An arginine near the end of a helix stood out on the target, an Rrf2 family transcriptional regulator from unclassified Candidatus Bipolaricaulota. Its long, positively charged side chain offered a partner ion pairing, hydrogen bonding and a surface to pack against.

The target sequence, possibly one domain of the protein, was: MWITRESGLGLLALVVLAREGRASAERIAEEYGLSAPFLRQIMGQARRAGLVESRPGRGGGYTLTRSAKEISVAQALEAFGGKPTSVACLAGVDCPLAEDCPTRPLWEWLEERIAKWLSELSLEDLAENRL

The starting design, a 94-residue minibinder, was: SLEEILKAHPNAEDMDDDDLNRAWQAIVDNFGDDNIFADWDDDKDTFVVTVNNGKESYSLTREEVIELVEVAKSKDASKALIEKYVAEKKAAAQ

In silico complex, binder last:
């Protein structure tokens, strides 16, 4: 699934960093009414994906590792477990209809277009409201 | 990297909080476990570990983090030690 609770909130957190340059998990959690431990998990996933870096202490928090225009929305969503697949059979889950599924071509057609659209948008586009 | 930080500071006791935070984050990252994250709590000025899919977090002292860095040569030993600290913090909260 492209959008989950984690990938949606992760994308939001990265857009906050794009707009403000630096933010702590505590401040984002407070501003959006979220749990700080959950935001730390989100930022930990982003850090392991190479999208953010953390700094402890005064003036700490998180920053993006590169320009917001260099990070696509697709890359951001994938860092939080978002996948460009809408059905289990395209994600490699066993499907009894596998090769003969009459609806699989629809899902492949849809996923290709969604992946293209999300890859063409950057965090900077979202931060500056350019949709 | 963890290896570079350890070469610059052979004793974890001599690391500042920034170096300690980088070191223990690298150690926890090496566990390969997406349900545990090492971080810093800006409000409390403490090290913090987040577990259970972001549902729980526990503060660690500088001394506890130093111990984790000192045992870092064994992935299993450092994971066991942090699990011990989490269990102790959880029990103390009850």
């Amino acid at each position: 699934m492209w959008i989950t609770r984690e990938s949606g909130l992760g994308l939001l957190a990265l857009v906050v960093l794009a707009r403000e340059g630096r933010a702590s998990a505590e401040r984002i959690a407070e501003e959006y009414g979220l749990s700080a431990p959950f935001l730390r998990q989100i930022m930990g996933q982003a850090r392991r994906a190479g999208l953010v870096e953390s700094r402890p202490g005064r003036g700490g928090g998180y920053t993006l590792t590169r320009s917001a225009k260099e990070i696509s929305v697709a890359q951001a969503l994938e860092a939080f477990g978002g996948k460009p697949t809408s059905v289990a059979c395209l994600a490699g889950v066993d499907c009894p209809l596998a090769e003969d599924c009459p609806t699989r071509p629809l899902w492949e057609w849809l996923e290709e277009r969604i992946a293209k659209w999300l890859s063409e948008l950057s965090l900077e586009d979202l931060a500056e409201n350019r949709l | 990297s963890l290896e570079e930080i350890l070469k610059a500071h052979p004793n974890a006791e001599d690391m500042d909080d920034d170096d300690l935070n980088r070191a223990w984050q690298a150690i926890v990252d090496n566990f390969g476990d997406d349900n545990i994250f090492a971080d810093w709590d800006d409000d409390k000025d403490t090290f913090v570990v987040t577990v259970n899919n972001g549902k729980e977090s526990y503060s660690l002292t500088r001394e506890e983090v130093i111990e984790l860095v000192e045992v870092a040569k064994s992935k299993d030993a450092s994971k066991a030690l942090i699990e011990k600290y989490v269990a102790e913090k959880k029990a103390a909260a009850q």

Every structure and every effect on binding described here came from computational prediction, not from measurement.

That arginine was R48. In the starting model, the binder's second helix met the target's R47, R48 and P56, while its strands lay against the target helix bearing P37, R40 and Q41. Each mutant was compared with the parent sequence, meaning the best design up to that point.

With D34H, the complex was predicted to be about as tightly bound as before. The binder's loop residue D34 only grazed the target's R48, and histidine did the same. The negative charge apparently contributed little from there, and the parent sequence was kept.

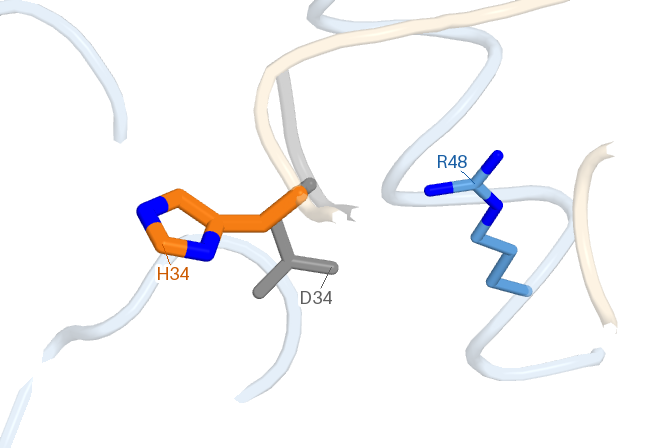
D34H is shown near the target's R48, with the old side chain in gray, the new one in orange and target residues in blue. Here and below, any dashes link polar atoms that lie close in one sampled model; the discussion ignores those that don't recur across predictions.

When Q25W was introduced, predicted binding declined sharply. Q25, on the binder's second helix, had rested against the target's R47 and hydrogen-bonded to its S54. The tryptophan mutant could not be placed reliably on the target, and was dropped. A rigid indole probably could not reproduce the reach and bonding geometry of a slender amide.

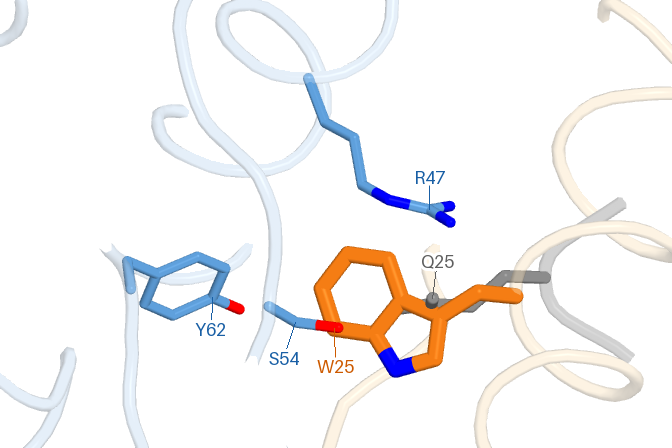
Q25W is shown with the target's R47, S54 and Y62.

Once Q25Y and F37N were made together, the modelled interaction was severely undermined. Besides replacing the glutamine, this mutant removed a ring on the binder's first strand that had lain across the target's Q41, G44, Q45 and R48. No dependable binding arrangement emerged, and this mutant alone could not apportion the loss between its edits.

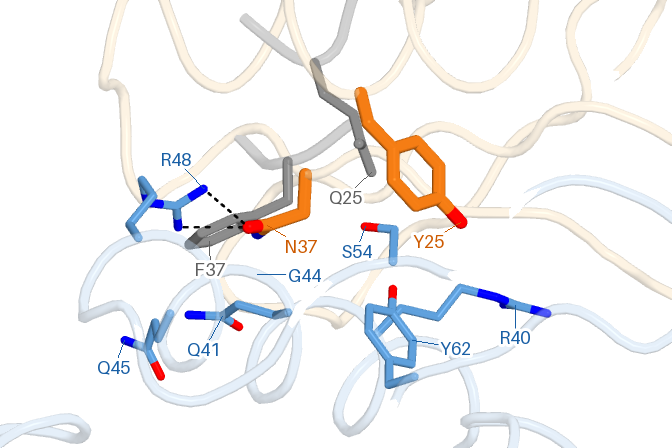
Q25Y and F37N are shown with the target's R40, Q41, G44, Q45, R48, S54 and Y62.

D29Q left the binder's predicted hold on the target far looser. D29, a turn along the helix from Q25, had formed salt bridges with the target's R47 and R48. Glutamine can hydrogen-bond but has no charge to offer the arginines, which may be why the mutant's position became uncertain.

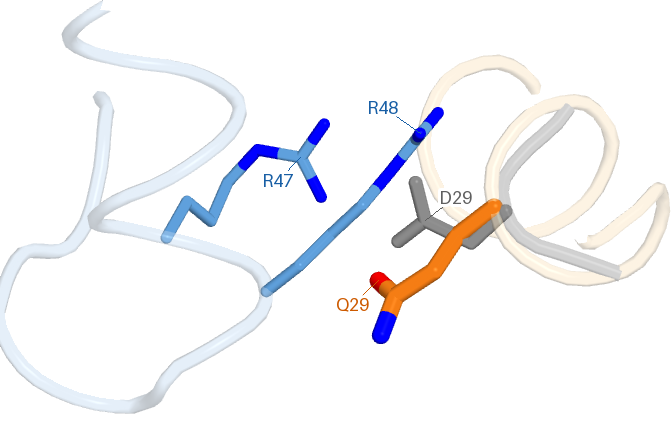
D29Q, laid onto the earlier design's pose, is shown with the target's R47 and R48.

With V48L, the complex seemed much more loosely bound in the prediction. The binder's V48, on its second strand, had packed against the target's R40, whereas the leucine mutant found no convincing fit. Valine is compact and well suited to strands, so the longer leucine may have crowded the arginine or disturbed the sheet.

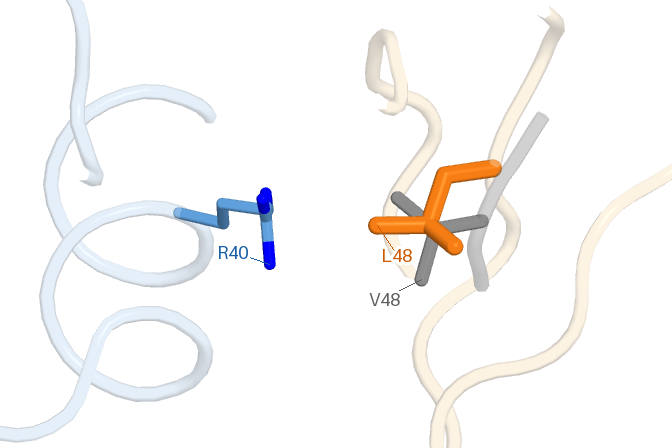
V48L is shown with the target's R40.

When I36L and N53Q were introduced, computed binding held roughly steady. The binder's I36 hydrogen-bonded to the target's R48 through its backbone, a bond that leucine preserved. In a binder loop, N53 had skimmed the target's Q41, and glutamine brushed both Q41 and F38. Neither side chain seemed to bear much load, and the parent sequence stayed unchanged.

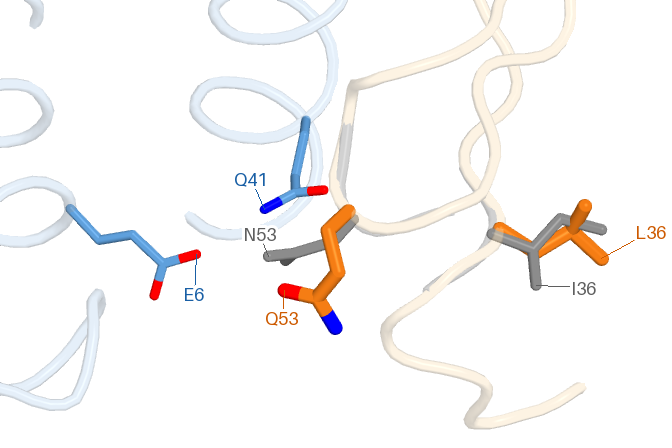
I36L and N53Q are shown with the target's E6 and Q41.

Once T50Q was made, the predicted interaction was weakened. T50, on the binder's second strand, had sat against the target's P37, and the mutant lacked a well-defined placement. A short, branched side chain probably suited the proline ring better than a long, flexible, polar one.

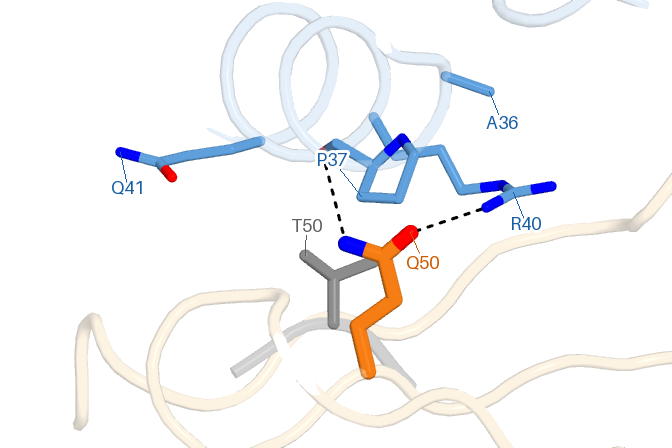
T50Q is shown with the target's A36, P37, R40 and Q41.

D43G left the modelled hold on the target tighter. The binder's loop residue D43 had pressed against the target's E26, putting like charges together. Glycine removed that charge and made a backbone hydrogen bond to E26 instead. The binder's D42 also gained a hydrogen bond to the target's S24, although its G54 lost a backbone bond to the target's F38. Relief of repulsion and a more pliable loop were both plausible causes. This mutant became the parent sequence.

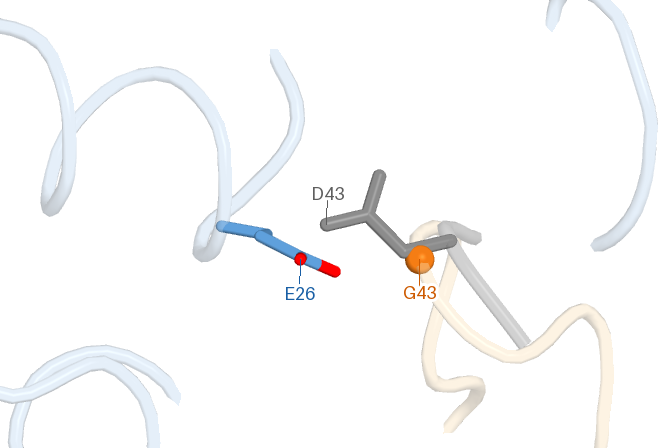
D43G is shown with the target's E26.

With D29S, the complex was predicted to be far more loosely bound. Serine could not supply the aspartate's salt bridges to the target's R47 and R48, and the docking was again unreliable. Since a longer and a shorter neutral residue had both fared badly, the negative charge was probably what mattered.

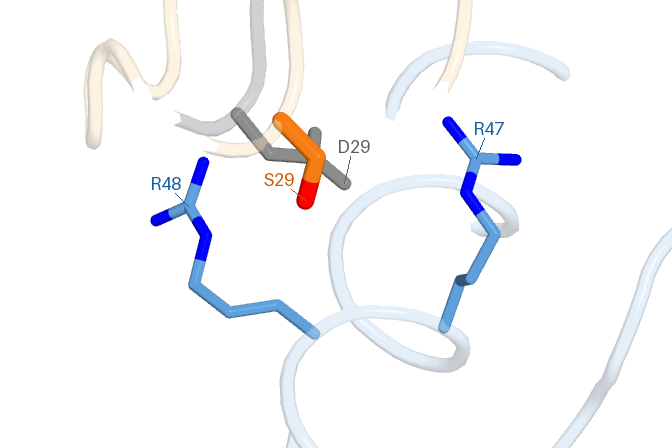
D29S, laid onto the earlier design's pose, is shown with the target's R47 and R48.

When F37Y and W40Y were introduced into the parent sequence, predicted binding declined. The binder's Y37 covered the same target residues as phenylalanine had. Its W40, also on the first strand, had lain on the target's P56 and G57, but Y40 shifted to pack against and hydrogen-bond with R58. The binder's D39 gained a salt bridge to the target's R40, while its D42 traded the bond to the target's S24 for contact with G59. The new contacts apparently did not make up for those lost, though neither edit could be singled out.

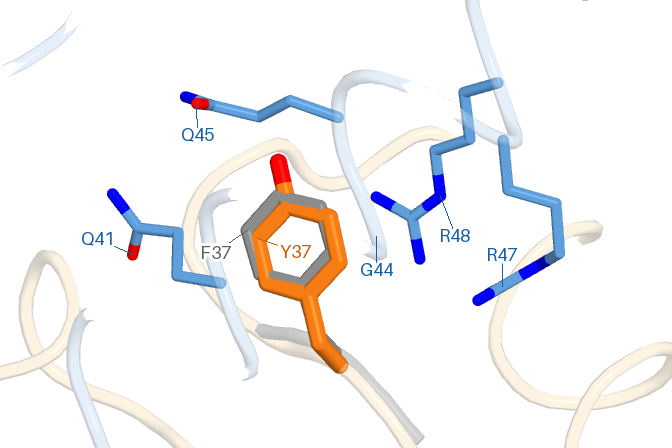
F37Y is shown with the target's Q41, G44, Q45, R47 and R48.

Once F37V was made, the computed interaction was badly undermined, and the binder had no trustworthy placement. The target's G44, lacking a side chain, left a shallow hollow among Q41, Q45 and R48 that phenylalanine had covered. Valine was also hydrophobic, but probably too short to fill it.

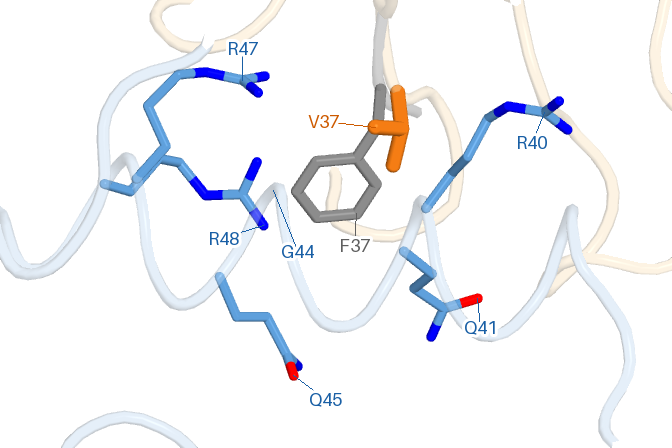
F37V is shown with the target's R40, Q41, G44, Q45, R47 and R48.

Q25Y on its own left the predicted hold much looser than that of the parent sequence. The glutamine's contacts with the target's R47 and S54 gave way to an uncertain arrangement. Tyrosine thus fared as tryptophan had, suggesting that this spot had little room for an aromatic ring.

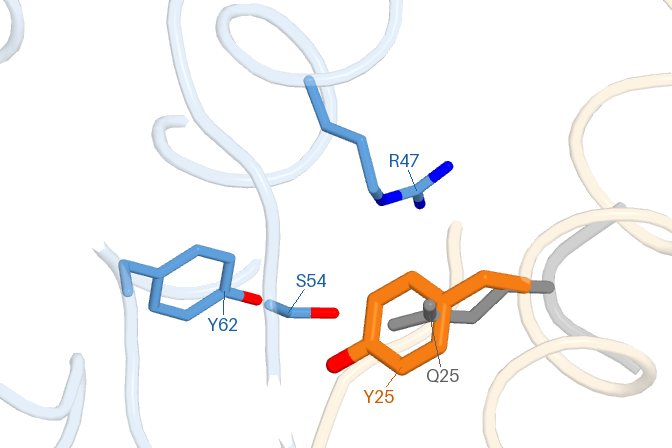
Q25Y, laid onto the earlier design's pose, is shown with the target's R47, S54 and Y62.

With N21D, the modelled complex seemed far more loosely bound. N21, on the binder's second helix, had packed against the target's P56, and the mutant could not be positioned with any certainty. Aspartate has nearly the shape of asparagine, so the likely cost was placing a charge against a nonpolar ring.

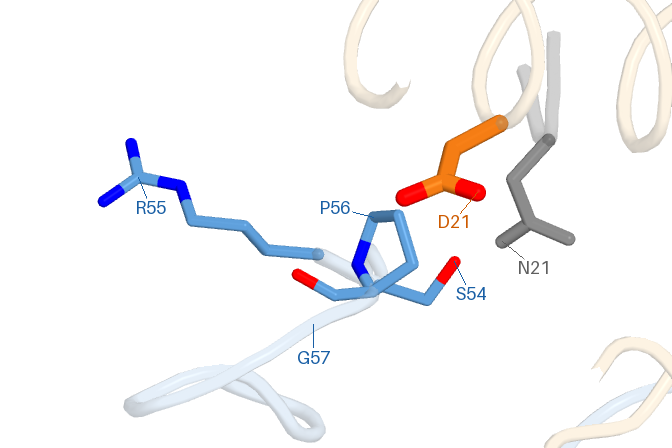
N21D, laid onto the earlier design's pose, is shown with the target's S54, R55, P56 and G57.

When D42Y and N53K were introduced, predicted binding improved. The binder's D42 had offered a hydrogen bond to the target's S24. Tyrosine instead spread over the target's S24, E26, R55, P56, G60, G61 and Y62, with hydrogen bonds from its own backbone to E26 and to the backbone of R55. Glycine-rich surfaces leave backbone exposed, which suits a flat ring with a polar tip.

The binder's N53 had by then been hydrogen-bonding to the target's Q41, whereas K53 only skirted Q41 and F38. The binder's G54 regained its bond to the target's F38, and its S57 bonded to the target's R40, while its D41 stopped packing there. The contacts pointed to tyrosine as the likelier contributor, but neither edit was tested alone. Both entered the parent sequence.

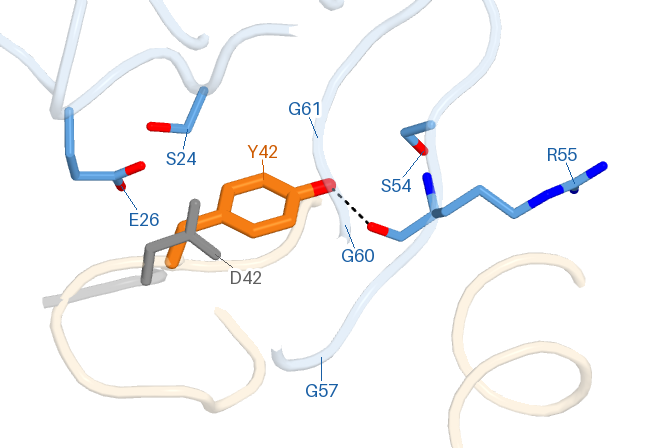
D42Y is shown with the target's S24, E26, S54, R55, G57, G60 and G61.

Once N21F was made, the predicted interaction was strengthened. Phenylalanine kept the asparagine's contact with the target's P56 and reached S54 as well. The binder's Y42 gained a hydrogen bond to the backbone of the target's G61, while its D18 came away from P56. Aromatic rings pack well against proline, and together with N21D this suggested a preference for a nonpolar partner. The edit was carried forward.

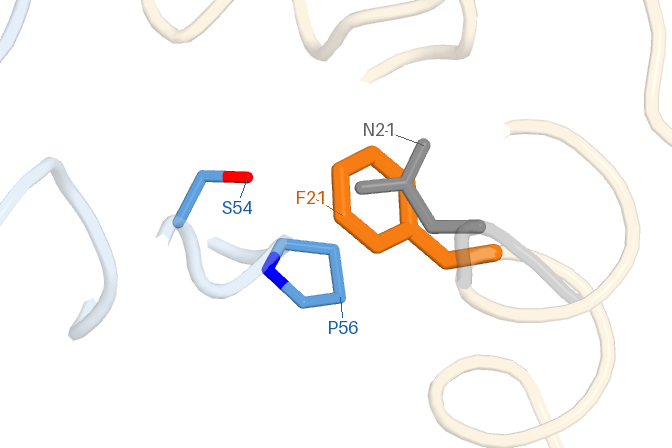
N21F is shown with the target's S54 and P56.

W40Y with S57A left the computed hold far looser. This time the binder's Y40 stayed on the target's P56 and G57, as tryptophan had. A57, on the binder's third strand, still touched the target's P37 but lacked serine's hydrogen bond to R40, against which the binder's D41 packed again. The smaller ring and the missing hydroxyl may both have mattered, though such modest contact changes did not fully explain so large a drop.

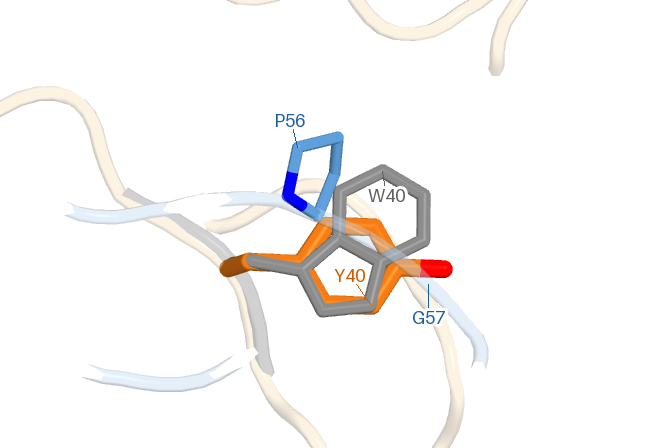
W40Y is shown with the target's P56 and G57.

With E67K, the complex was expected to be about as tightly bound as before. This position on the binder's third helix made no persistent contact with the target as either glutamate or lysine, which probably explained why reversing its charge mattered so little. The edit was not retained.

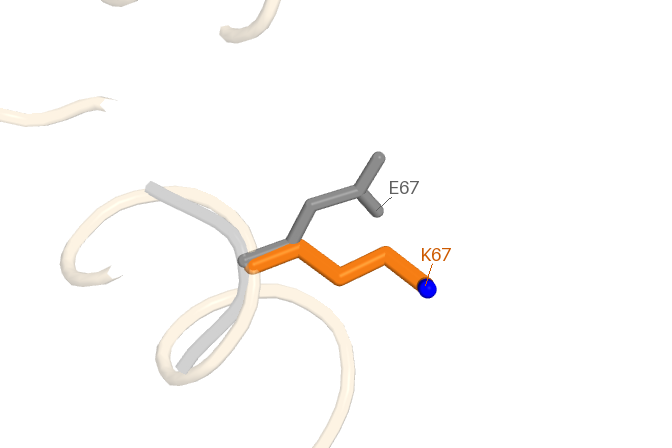
E67K is shown with no target residue close enough to be drawn.

When Q25W and F37S were introduced, predicted binding fell steeply. The binder's W25 still leaned on the target's R47 but lost the hydrogen bond to S54, and its S37 made only glancing contact with the target's R40 and Q41. The binder's D29 lost its salt bridge to R47, and its D33 and I36 lost their backbone bonds to R48. A new salt bridge from the binder's D34 to R48 did not compensate. The edits seemed jointly to have unsettled the network around the target's arginines.

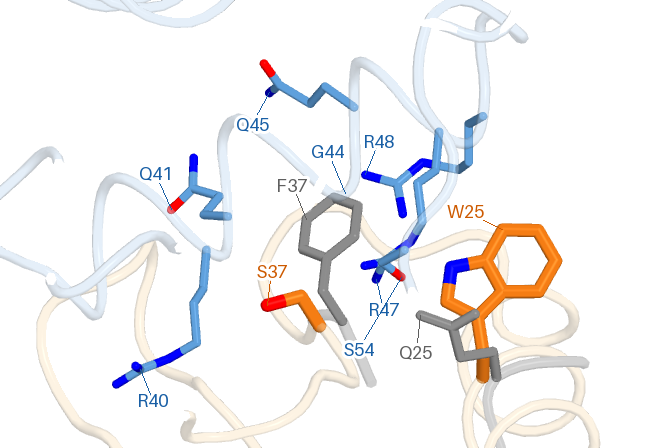
Q25W and F37S are shown with the target's R40, Q41, G44, Q45, R47, R48 and S54.

The best design overall carried N21F, D42Y, D43G and N53K. It was predicted to bind far better than the starting design, with a confidently modelled interface.

Its sequence was: SLEEILKAHPNAEDMDDDDLFRAWQAIVDNFGDDNIFADWDYGKDTFVVTVNKGKESYSLTREEVIELVEVAKSKDASKALIEKYVAEKKAAAQ

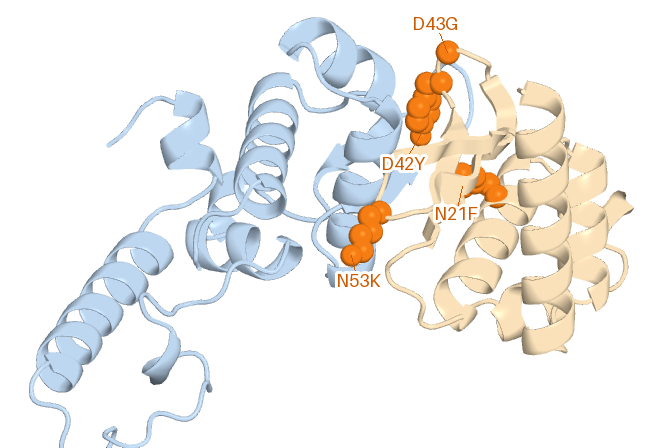
The whole final complex is shown with the target in pale blue, the binder in pale orange and the side chains that differ from the start as orange spheres.

Along the target's helix, the predictions favored a negative charge at binder position 29 facing R47 and R48, a slender amide at 25 reaching S54, and phenylalanine at 37 over G44. Compact side chains, the binder's V48 and T50, suited the target's R40 and P37, and the best design also kept the binder's S57 bonded to R40. Around the target's P56 and its glycine-rich loop, the predictions favored aromatic rings: phenylalanine at binder position 21 and, on the evidence of paired edits, tryptophan at 40 and tyrosine at 42. Glycine at 43 was preferred to an acid beside the target's E26.

The changes to avoid, by the same predictions, were neutralizing binder position 29, putting an aromatic ring at 25, shrinking 37, lengthening 48 or 50, and placing an acid at 21 against the target's proline.